Engineer: The target is the bacterial growth inhibitor PemK: MSKGRIVLVPFPFTDLSGQKVRPALILHVSRGEDCIVAFITSGVPKKKYPFDVRIKASSRNGLKLDSVIKIDKIATLQKKIVIGELGTLESVAMQAVDRAIRKLLQL

The starting nanobody, numbered sequentially along its chain, is: QLQLVESGGGLVQAGGSMRLSCAASRNVDFYFVGWHRQAPGKQRELVAKILLKKIEYADSVKGRFTISRDNTKNTVYLQMNSLKVEDTAVYYCAAIDYQTDERYWGQGTQVTVSS

In silico complex, binder last:
Amino acid sequence: MSKGRIVLVPFPFTDLSGQKVRPALILHVSRGEDCIVAFITSGVPKKKYPFDVRIKASSRNGLKLDSVIKIDKIATLQKKIVIGELGTLESVAMQAVDRAIRKLLQL
Amino acid sequence: QLQLVESGGGLVQAGGSMRLSCAASRNVDFYFVGWHRQAPGKQRELVAKILLKKIEYADSVKGRFTISRDNTKNTVYLQMNSLKVEDTAVYYCAAIDYQTDERYWGQGTQVTVSS
Repeated sequence: MSKGRIVLVPFPFTDLSGQKVRPALILHVSRGEDCIVAFITSGVPKKKYPFDVRIKASSRNGLKLDSVIKIDKIATLQKKIVIGELGTLESVAMQAVDRAIRKLLQL
Repeated sequence: QLQLVESGGGLVQAGGSMRLSCAASRNVDFYFVGWHRQAPGKQRELVAKILLKKIEYADSVKGRFTISRDNTKNTVYLQMNSLKVEDTAVYYCAAIDYQTDERYWGQGTQVTVSS
């Protein structure tokens, strides 16, 4: 588990008993029990939102549908609820994520 | 065109054990792979499924059935212990894409539990 990994998490993400799963991008892995993620939604909307990073499905990233990383949908999660790793975000897309985070946080 | 082939069904006495296998024609790492069953006159119901470390069991089989997988063989197993007559059903292997919900089914294997 490291920054740039795409993982599966339960939804709602209170435990592993949830019926749905959602992909998420790892943004930070703490030394403790937590990590910080940005949620990924399937489908690419017509309207372009300033903090959405569009990504193509690939075998490297493990997505099955073209999707959007929601940079303004950030959460802290316990590492233990992460179901597993799907893959790794391509470096060009990760650079776009980094730019969107700086813009969101006004850095 | 994912194909699933069940094996291991048959006749067993109540209290006995049986192991089902589901062989997939290709890698299913990012599918919920598992078992559904359909008893005579009833609707098909989930028995157990696995995706990565996420495992789900129907309440009626918890503690008696165990699902596991062998990723090197693209195979999922259902170990059924303490079998009851009400476990009698056709057991279907299913694979469900985690993101698209596309579903693939095997042809089923009969499990018959006699008293």

Analyst: All structures and binding outcomes here are computed predictions, not measurements.

Engineer: What does changing the binder's lysine 53 to glutamine do?

Analyst: The design comes out far behind in the prediction. Lys53, in CDR2, hydrogen bonds to the backbone of target Lys80 and Val82, and meets Ile83 through packing and a backbone-to-backbone bond. The variant has no reliable pose, so a need for lysine's length or charge is only an inference.

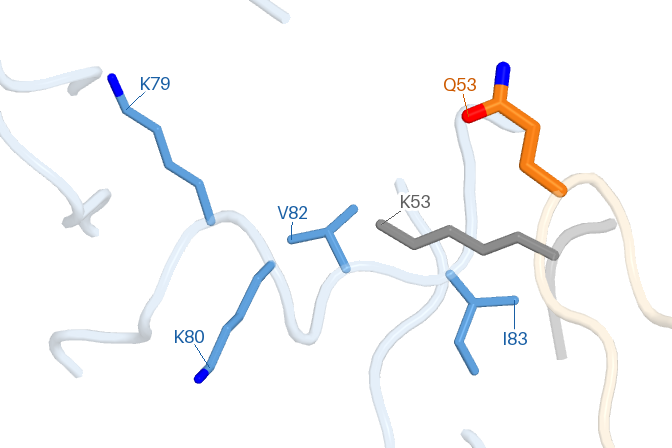
Lysine 53 to glutamine, with the old side chain gray, the new one orange, and target Lys80, Val82 and Ile83 blue. Here and below, any dashes link polar atoms that lie close in one sampled model; a bond that most other predictions lack is treated as absent in the text.

Engineer: And phenylalanine 30 to tyrosine, in CDR1?

Analyst: It also falls far behind. Phe30 rests against target Leu86, and with tyrosine the binder cannot be placed confidently. The added hydroxyl may not fit at the ring's tip.

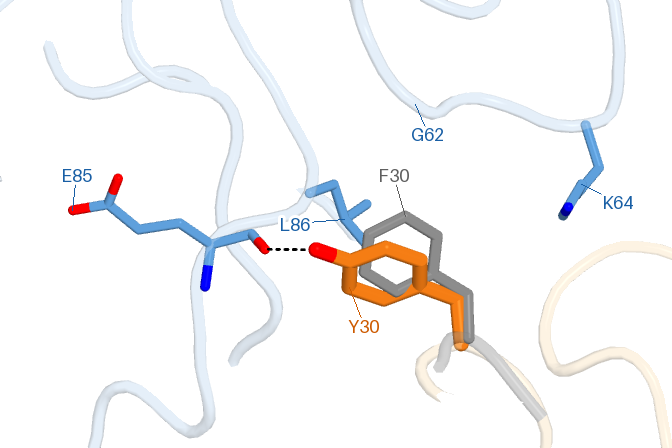
Phenylalanine 30 to tyrosine, with target Lys64 and Leu86.

Engineer: What about phenylalanine 32 to arginine with leucine 52 to valine?

Analyst: That comes out far behind. Phe32 in CDR1 touches target Val21, while Leu52 in CDR2 covers Ile83 and Gly84. The new arrangement is uncertain, and either added charge or a shorter side chain could spoil this nonpolar packing.

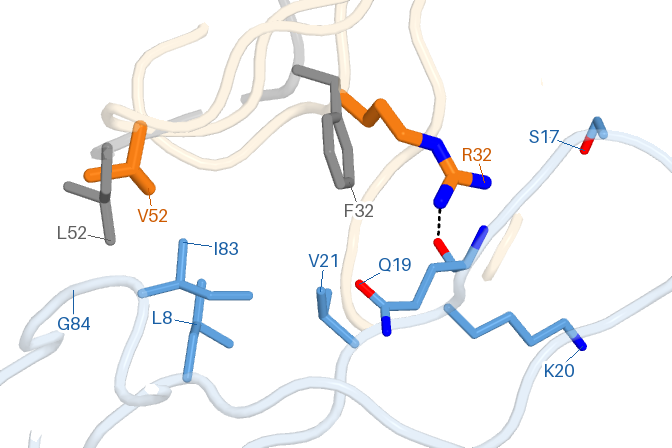
Phenylalanine 32 to arginine and leucine 52 to valine, with target Val21, Ile83 and Gly84.

Engineer: Phenylalanine 30 to glutamate, plus tyrosine 31 to glutamine?

Analyst: The prediction puts it far behind, without a dependable pose. A charge replaces the ring against target Leu86, which may matter more than replacing Tyr31, since that only grazes target Lys64. The pair cannot separate their effects.

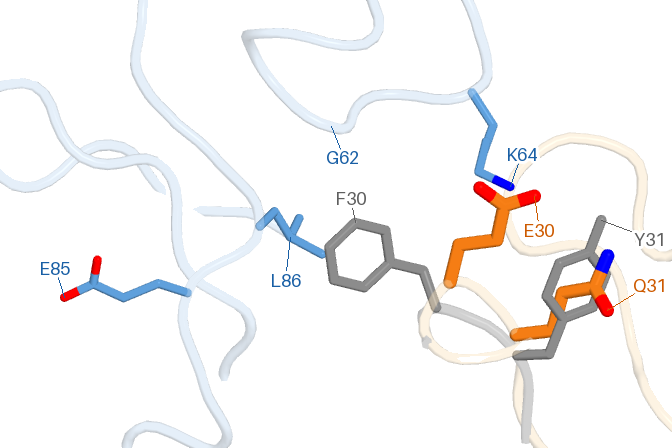
Phenylalanine 30 to glutamate and tyrosine 31 to glutamine, laid onto the earlier pose, with target Lys64 and Leu86.

Engineer: How does phenylalanine 30 to threonine fare?

Analyst: It comes out about level, so the starting nanobody remains the parent sequence. Thr30 still packs against target Leu86 and adds a hydrogen bond to Lys64. A ring is apparently dispensable, perhaps because threonine offers both a methyl for packing and a short-reaching hydroxyl.

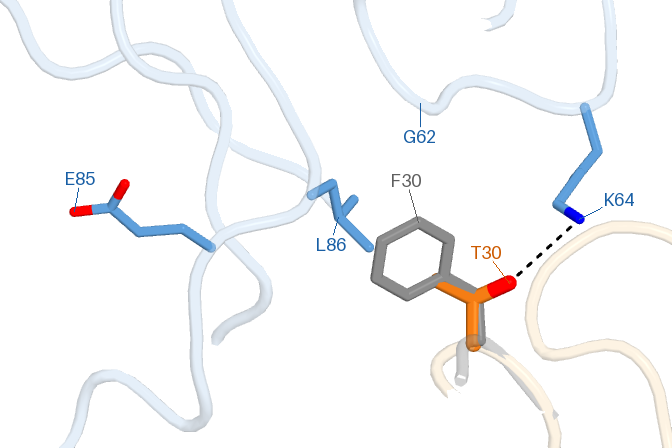
Phenylalanine 30 to threonine, with target Lys64 and Leu86.

Engineer: Leucine 51 to phenylalanine, with tyrosine 98 to arginine?

Analyst: This design lands far behind. Leu51 in CDR2 and Tyr98 in CDR3 share target Leu8 and Val21, and Tyr98 also touches Leu86 and bonds to the Gly62 backbone. No trustworthy pose emerges. Extra bulk, charge or both may disturb this hydrophobic patch.

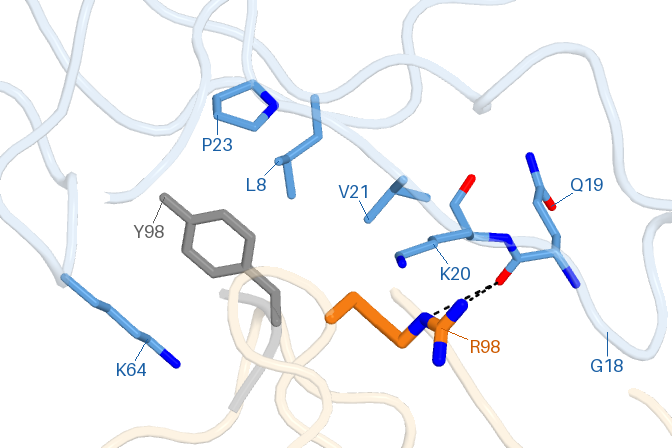
Tyrosine 98 to arginine, with target Leu8, Val21 and Pro23.

Engineer: What of phenylalanine 30 to arginine and lysine 53 to phenylalanine?

Analyst: They come out far behind, with the binder's placement unresolved. One puts charge where the binder meets target Leu86, and the other removes an amine able to bond to the target backbone near Val82. Either could be responsible.

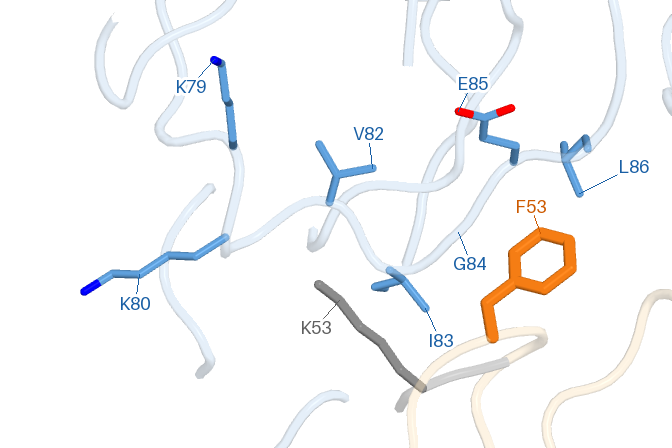
Lysine 53 to phenylalanine, with target Lys80, Val82 and Ile83.

Engineer: And phenylalanine 32 to aspartate?

Analyst: It comes out ahead in the prediction and becomes the parent sequence. Phe32 lies against target Val21, whereas Asp32 has no lasting target contact, and the binder's Tyr98 loses Val21 too. The contacts do not explain the gain.

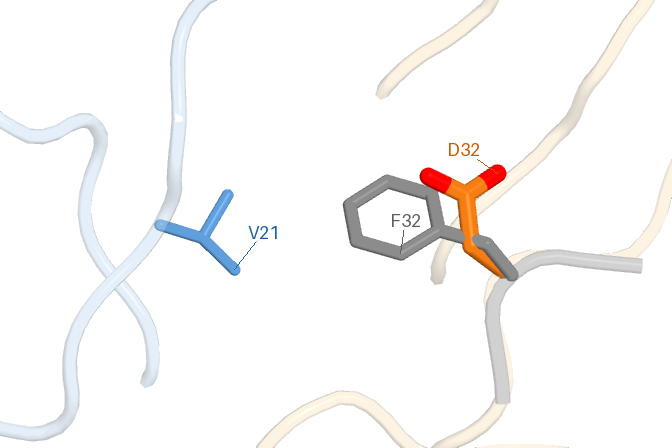
Phenylalanine 32 to aspartate, with target Val21.

Engineer: What happens with lysine 54 to histidine, in CDR2?

Analyst: It comes out behind. In this parent sequence, Lys54 packs against target Ile83 and hydrogen bonds to the Gln19 backbone. The shorter, mostly neutral histidine keeps only the packing. A new salt bridge from binder Asp101 to target Lys20 apparently does not compensate.

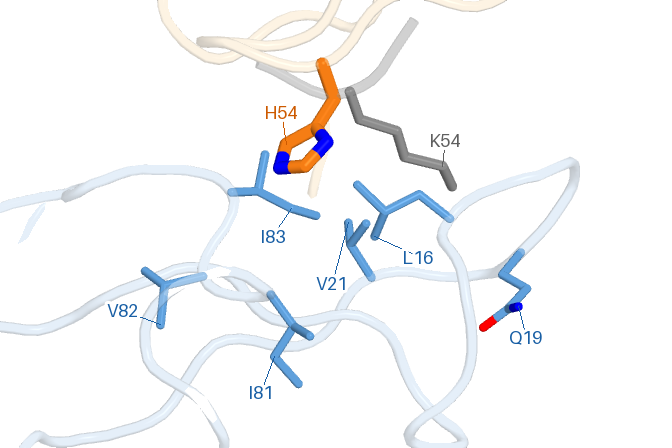
Lysine 54 to histidine, with target Gln19 and Ile83.

Engineer: Phenylalanine 30 to lysine, together with leucine 51 to isoleucine?

Analyst: The design trails far behind and has no convincing pose. Charge beside target Leu86 or altered branching against Leu8 and Val21 might disrupt packing, but neither substitution is isolated.

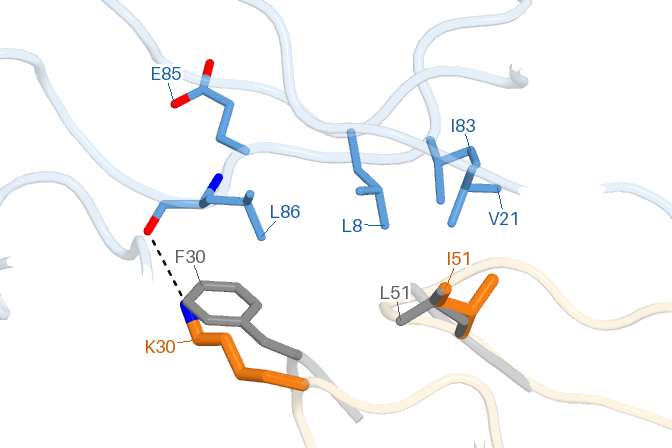
Phenylalanine 30 to lysine and leucine 51 to isoleucine, with target Leu8, Val21 and Leu86.

Engineer: How about tyrosine 98 to phenylalanine?

Analyst: It comes out far behind. Tyr98 now sits against target Leu8, Pro23 and Leu86 and bonds to the Gly62 backbone, whereas Phe98 touches Leu8 and Val21 in a shifted pose. Binder Gln99 picks up Gly62, but Leu51 loses target Leu8, and Lys53 loses its bonds to target Val82 and Ile83. The hydroxyl seems to help position the whole binder.

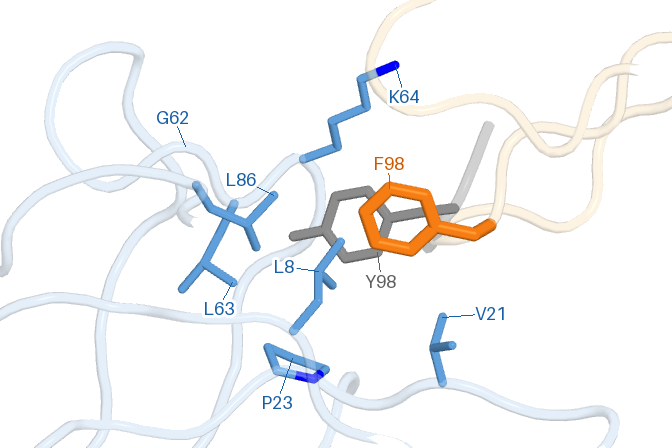
Tyrosine 98 to phenylalanine, with target Leu8, Val21 and Gly62.

Engineer: And tyrosine 98 to glutamine?

Analyst: Far behind as well, and its contacts cannot be assigned reliably. Glutamine can hydrogen bond but has no ring to lay against target Leu8, Pro23 and Leu86. This site probably needs ring and hydroxyl together.

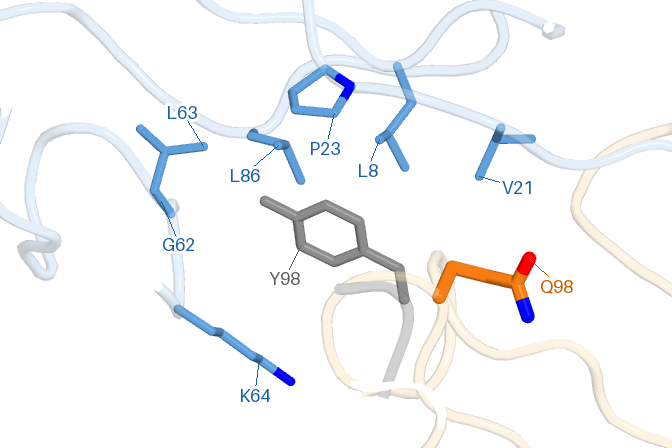
Tyrosine 98 to glutamine, with target Leu8, Pro23, Gly62 and Leu86.

Engineer: Phenylalanine 30 to valine, plus tyrosine 31 to glutamate?

Analyst: The pair falls far behind. Val30 keeps target Leu86, and Glu31 turns a glancing contact with Lys64 into packing and a salt bridge. Binder Leu51 gains target Ile83, and Asp101 pairs with target Lys20. However, Lys53 loses its bonds to the target backbone at Val82 and Ile83, which may outweigh those additions.

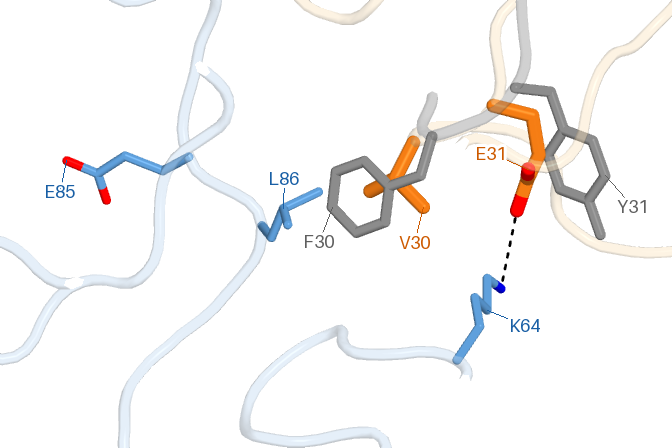
Phenylalanine 30 to valine and tyrosine 31 to glutamate, with target Lys64 and Leu86.

Engineer: What about phenylalanine 30 to tryptophan with tyrosine 98 to glutamate?

Analyst: It comes out far behind, with no settled pose. Given the single substitutions at 98, losing tyrosine's packing and its bond to target Gly62 could suffice. The effect of a larger ring beside target Leu86 stays unknown.

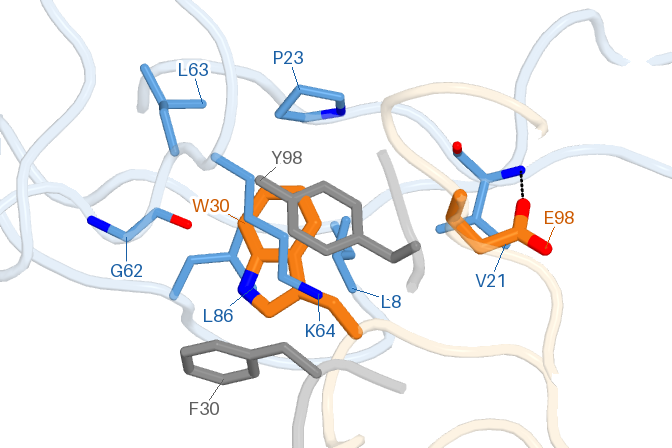
Phenylalanine 30 to tryptophan and tyrosine 98 to glutamate, with target Leu8, Gly62 and Leu86.

Engineer: Leucine 51 to alanine?

Analyst: The prediction places it far behind. Alanine no longer reaches target Leu8 and Val21, and the pose shifts. Binder Phe30 and Tyr31 find new contacts, but Leu52 loses target Gly84, and Lys53 loses its bonds to target Val82 and Ile83. Leucine's bulk appears to keep CDR2 seated.

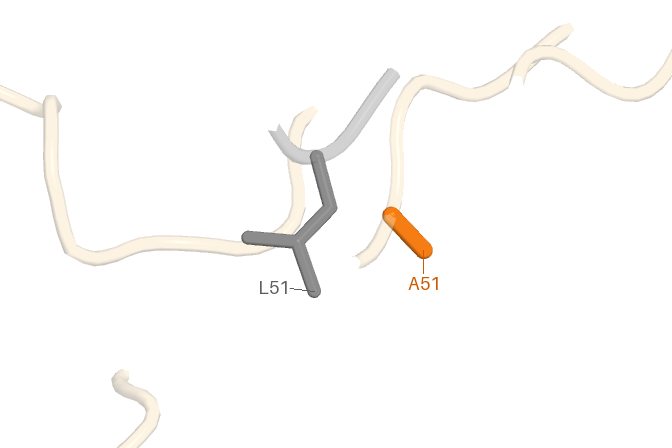
Leucine 51 to alanine, with the old binder laid onto the new pose.

Engineer: How do tyrosine 31 to phenylalanine and lysine 54 to arginine fare?

Analyst: They come out ahead, and both enter the parent sequence. Tyr31 only brushes target Lys64, and Phe31 makes no persistent contact. Arg54 keeps the packing on target Ile83 without lysine's bond to Gln19. The contacts offer no clear explanation. A long, positive side chain may suit 54, given the histidine result, but neither substitution earns credit alone.

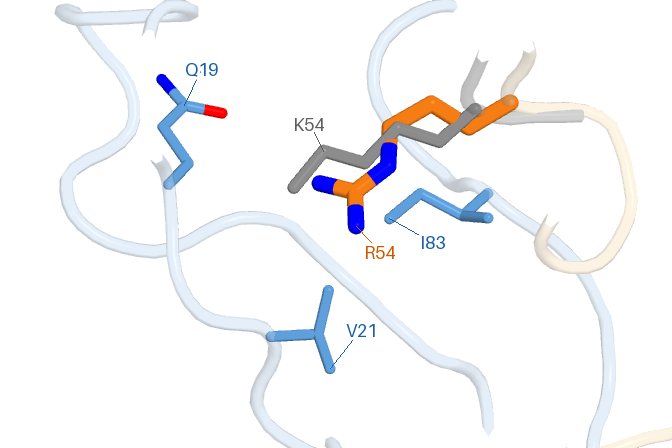
Lysine 54 to arginine, with target Gln19, Val21 and Ile83.

Engineer: In CDR3, aspartate 97 to histidine with aspartate 101 to glutamine?

Analyst: This design comes out ahead and becomes the parent sequence. His97 packs against target Lys64, which Asp97 hardly reaches in the preceding design, while Gln101 gives up a salt bridge to target Lys20. Binder Thr100 takes over packing on Lys64 from Tyr98 and Gln99, and binder Arg26 comes near that lysine's like charge. The new packing may outweigh the electrostatic costs, though each substitution's share is unknown.

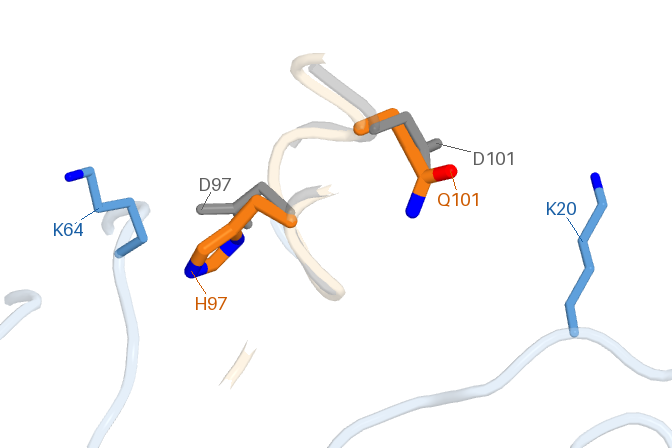
Aspartate 97 to histidine and aspartate 101 to glutamine, with target Lys20 and Lys64.

Engineer: And lysine 53 to arginine with arginine 103 to glutamate?

Analyst: They come out about even, so the parent sequence stays. Arg53 preserves the packing and backbone bond with target Ile83 and adds a bond to the Val82 backbone, while Arg54 gains one to target Gln19. Position 103, in CDR3, has no stable contact either way. Another long, positive residue seems tolerated at 53.

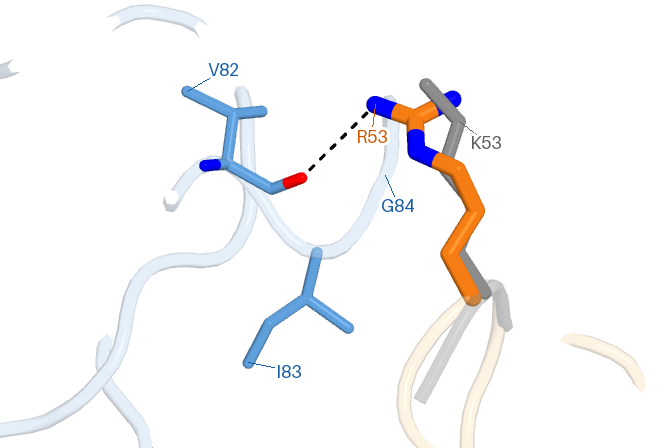
Lysine 53 to arginine, with target Val82, Ile83 and Gly84.

Engineer: Which design is best overall?

Analyst: The one carrying Phe31, Asp32, Arg54, His97 and Gln101, which comes out far ahead of the start, with a confidently predicted interface: QLQLVESGGGLVQAGGSMRLSCAASRNVDFFDVGWHRQAPGKQRELVAKILLKRIEYADSVKGRFTISRDNTKNTVYLQMNSLKVEDTAVYYCAAIHYQTQERYWGQGTQVTVSS

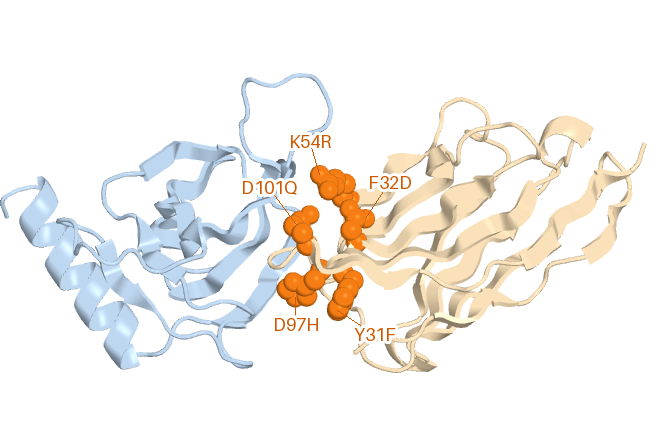
The final complex, with the target pale blue, the binder pale orange and the side chains that differ from the start as orange spheres.

Engineer: What does this target want from a binder?

Analyst: The predictions favor nonpolar cover for its strand residues Leu8, Val21, Pro23, Ile83 and Leu86, held in place by hydrogen bonds to its backbone. On the binder, that means tyrosine at 98, with both ring and hydroxyl, and leucine at 51, with Leu52 packing alongside. Long, positive side chains are favored at 53 and 54, beside target Ile83. Position 30 accepts phenylalanine or threonine against target Leu86, but not tyrosine, and 32 does better as aspartate than phenylalanine. Binder His97, Gln99 and Thr100 engage the target's Lys64 and Leu65 loop, with Gln99 also bonding to Ser67.

The predictions argue against replacing Tyr98, shrinking Leu51 or trading the backbone bond between position 53 and target Ile83 for extra salt bridges. Charge at 30 also looks unfavorable, though it appears only alongside other substitutions.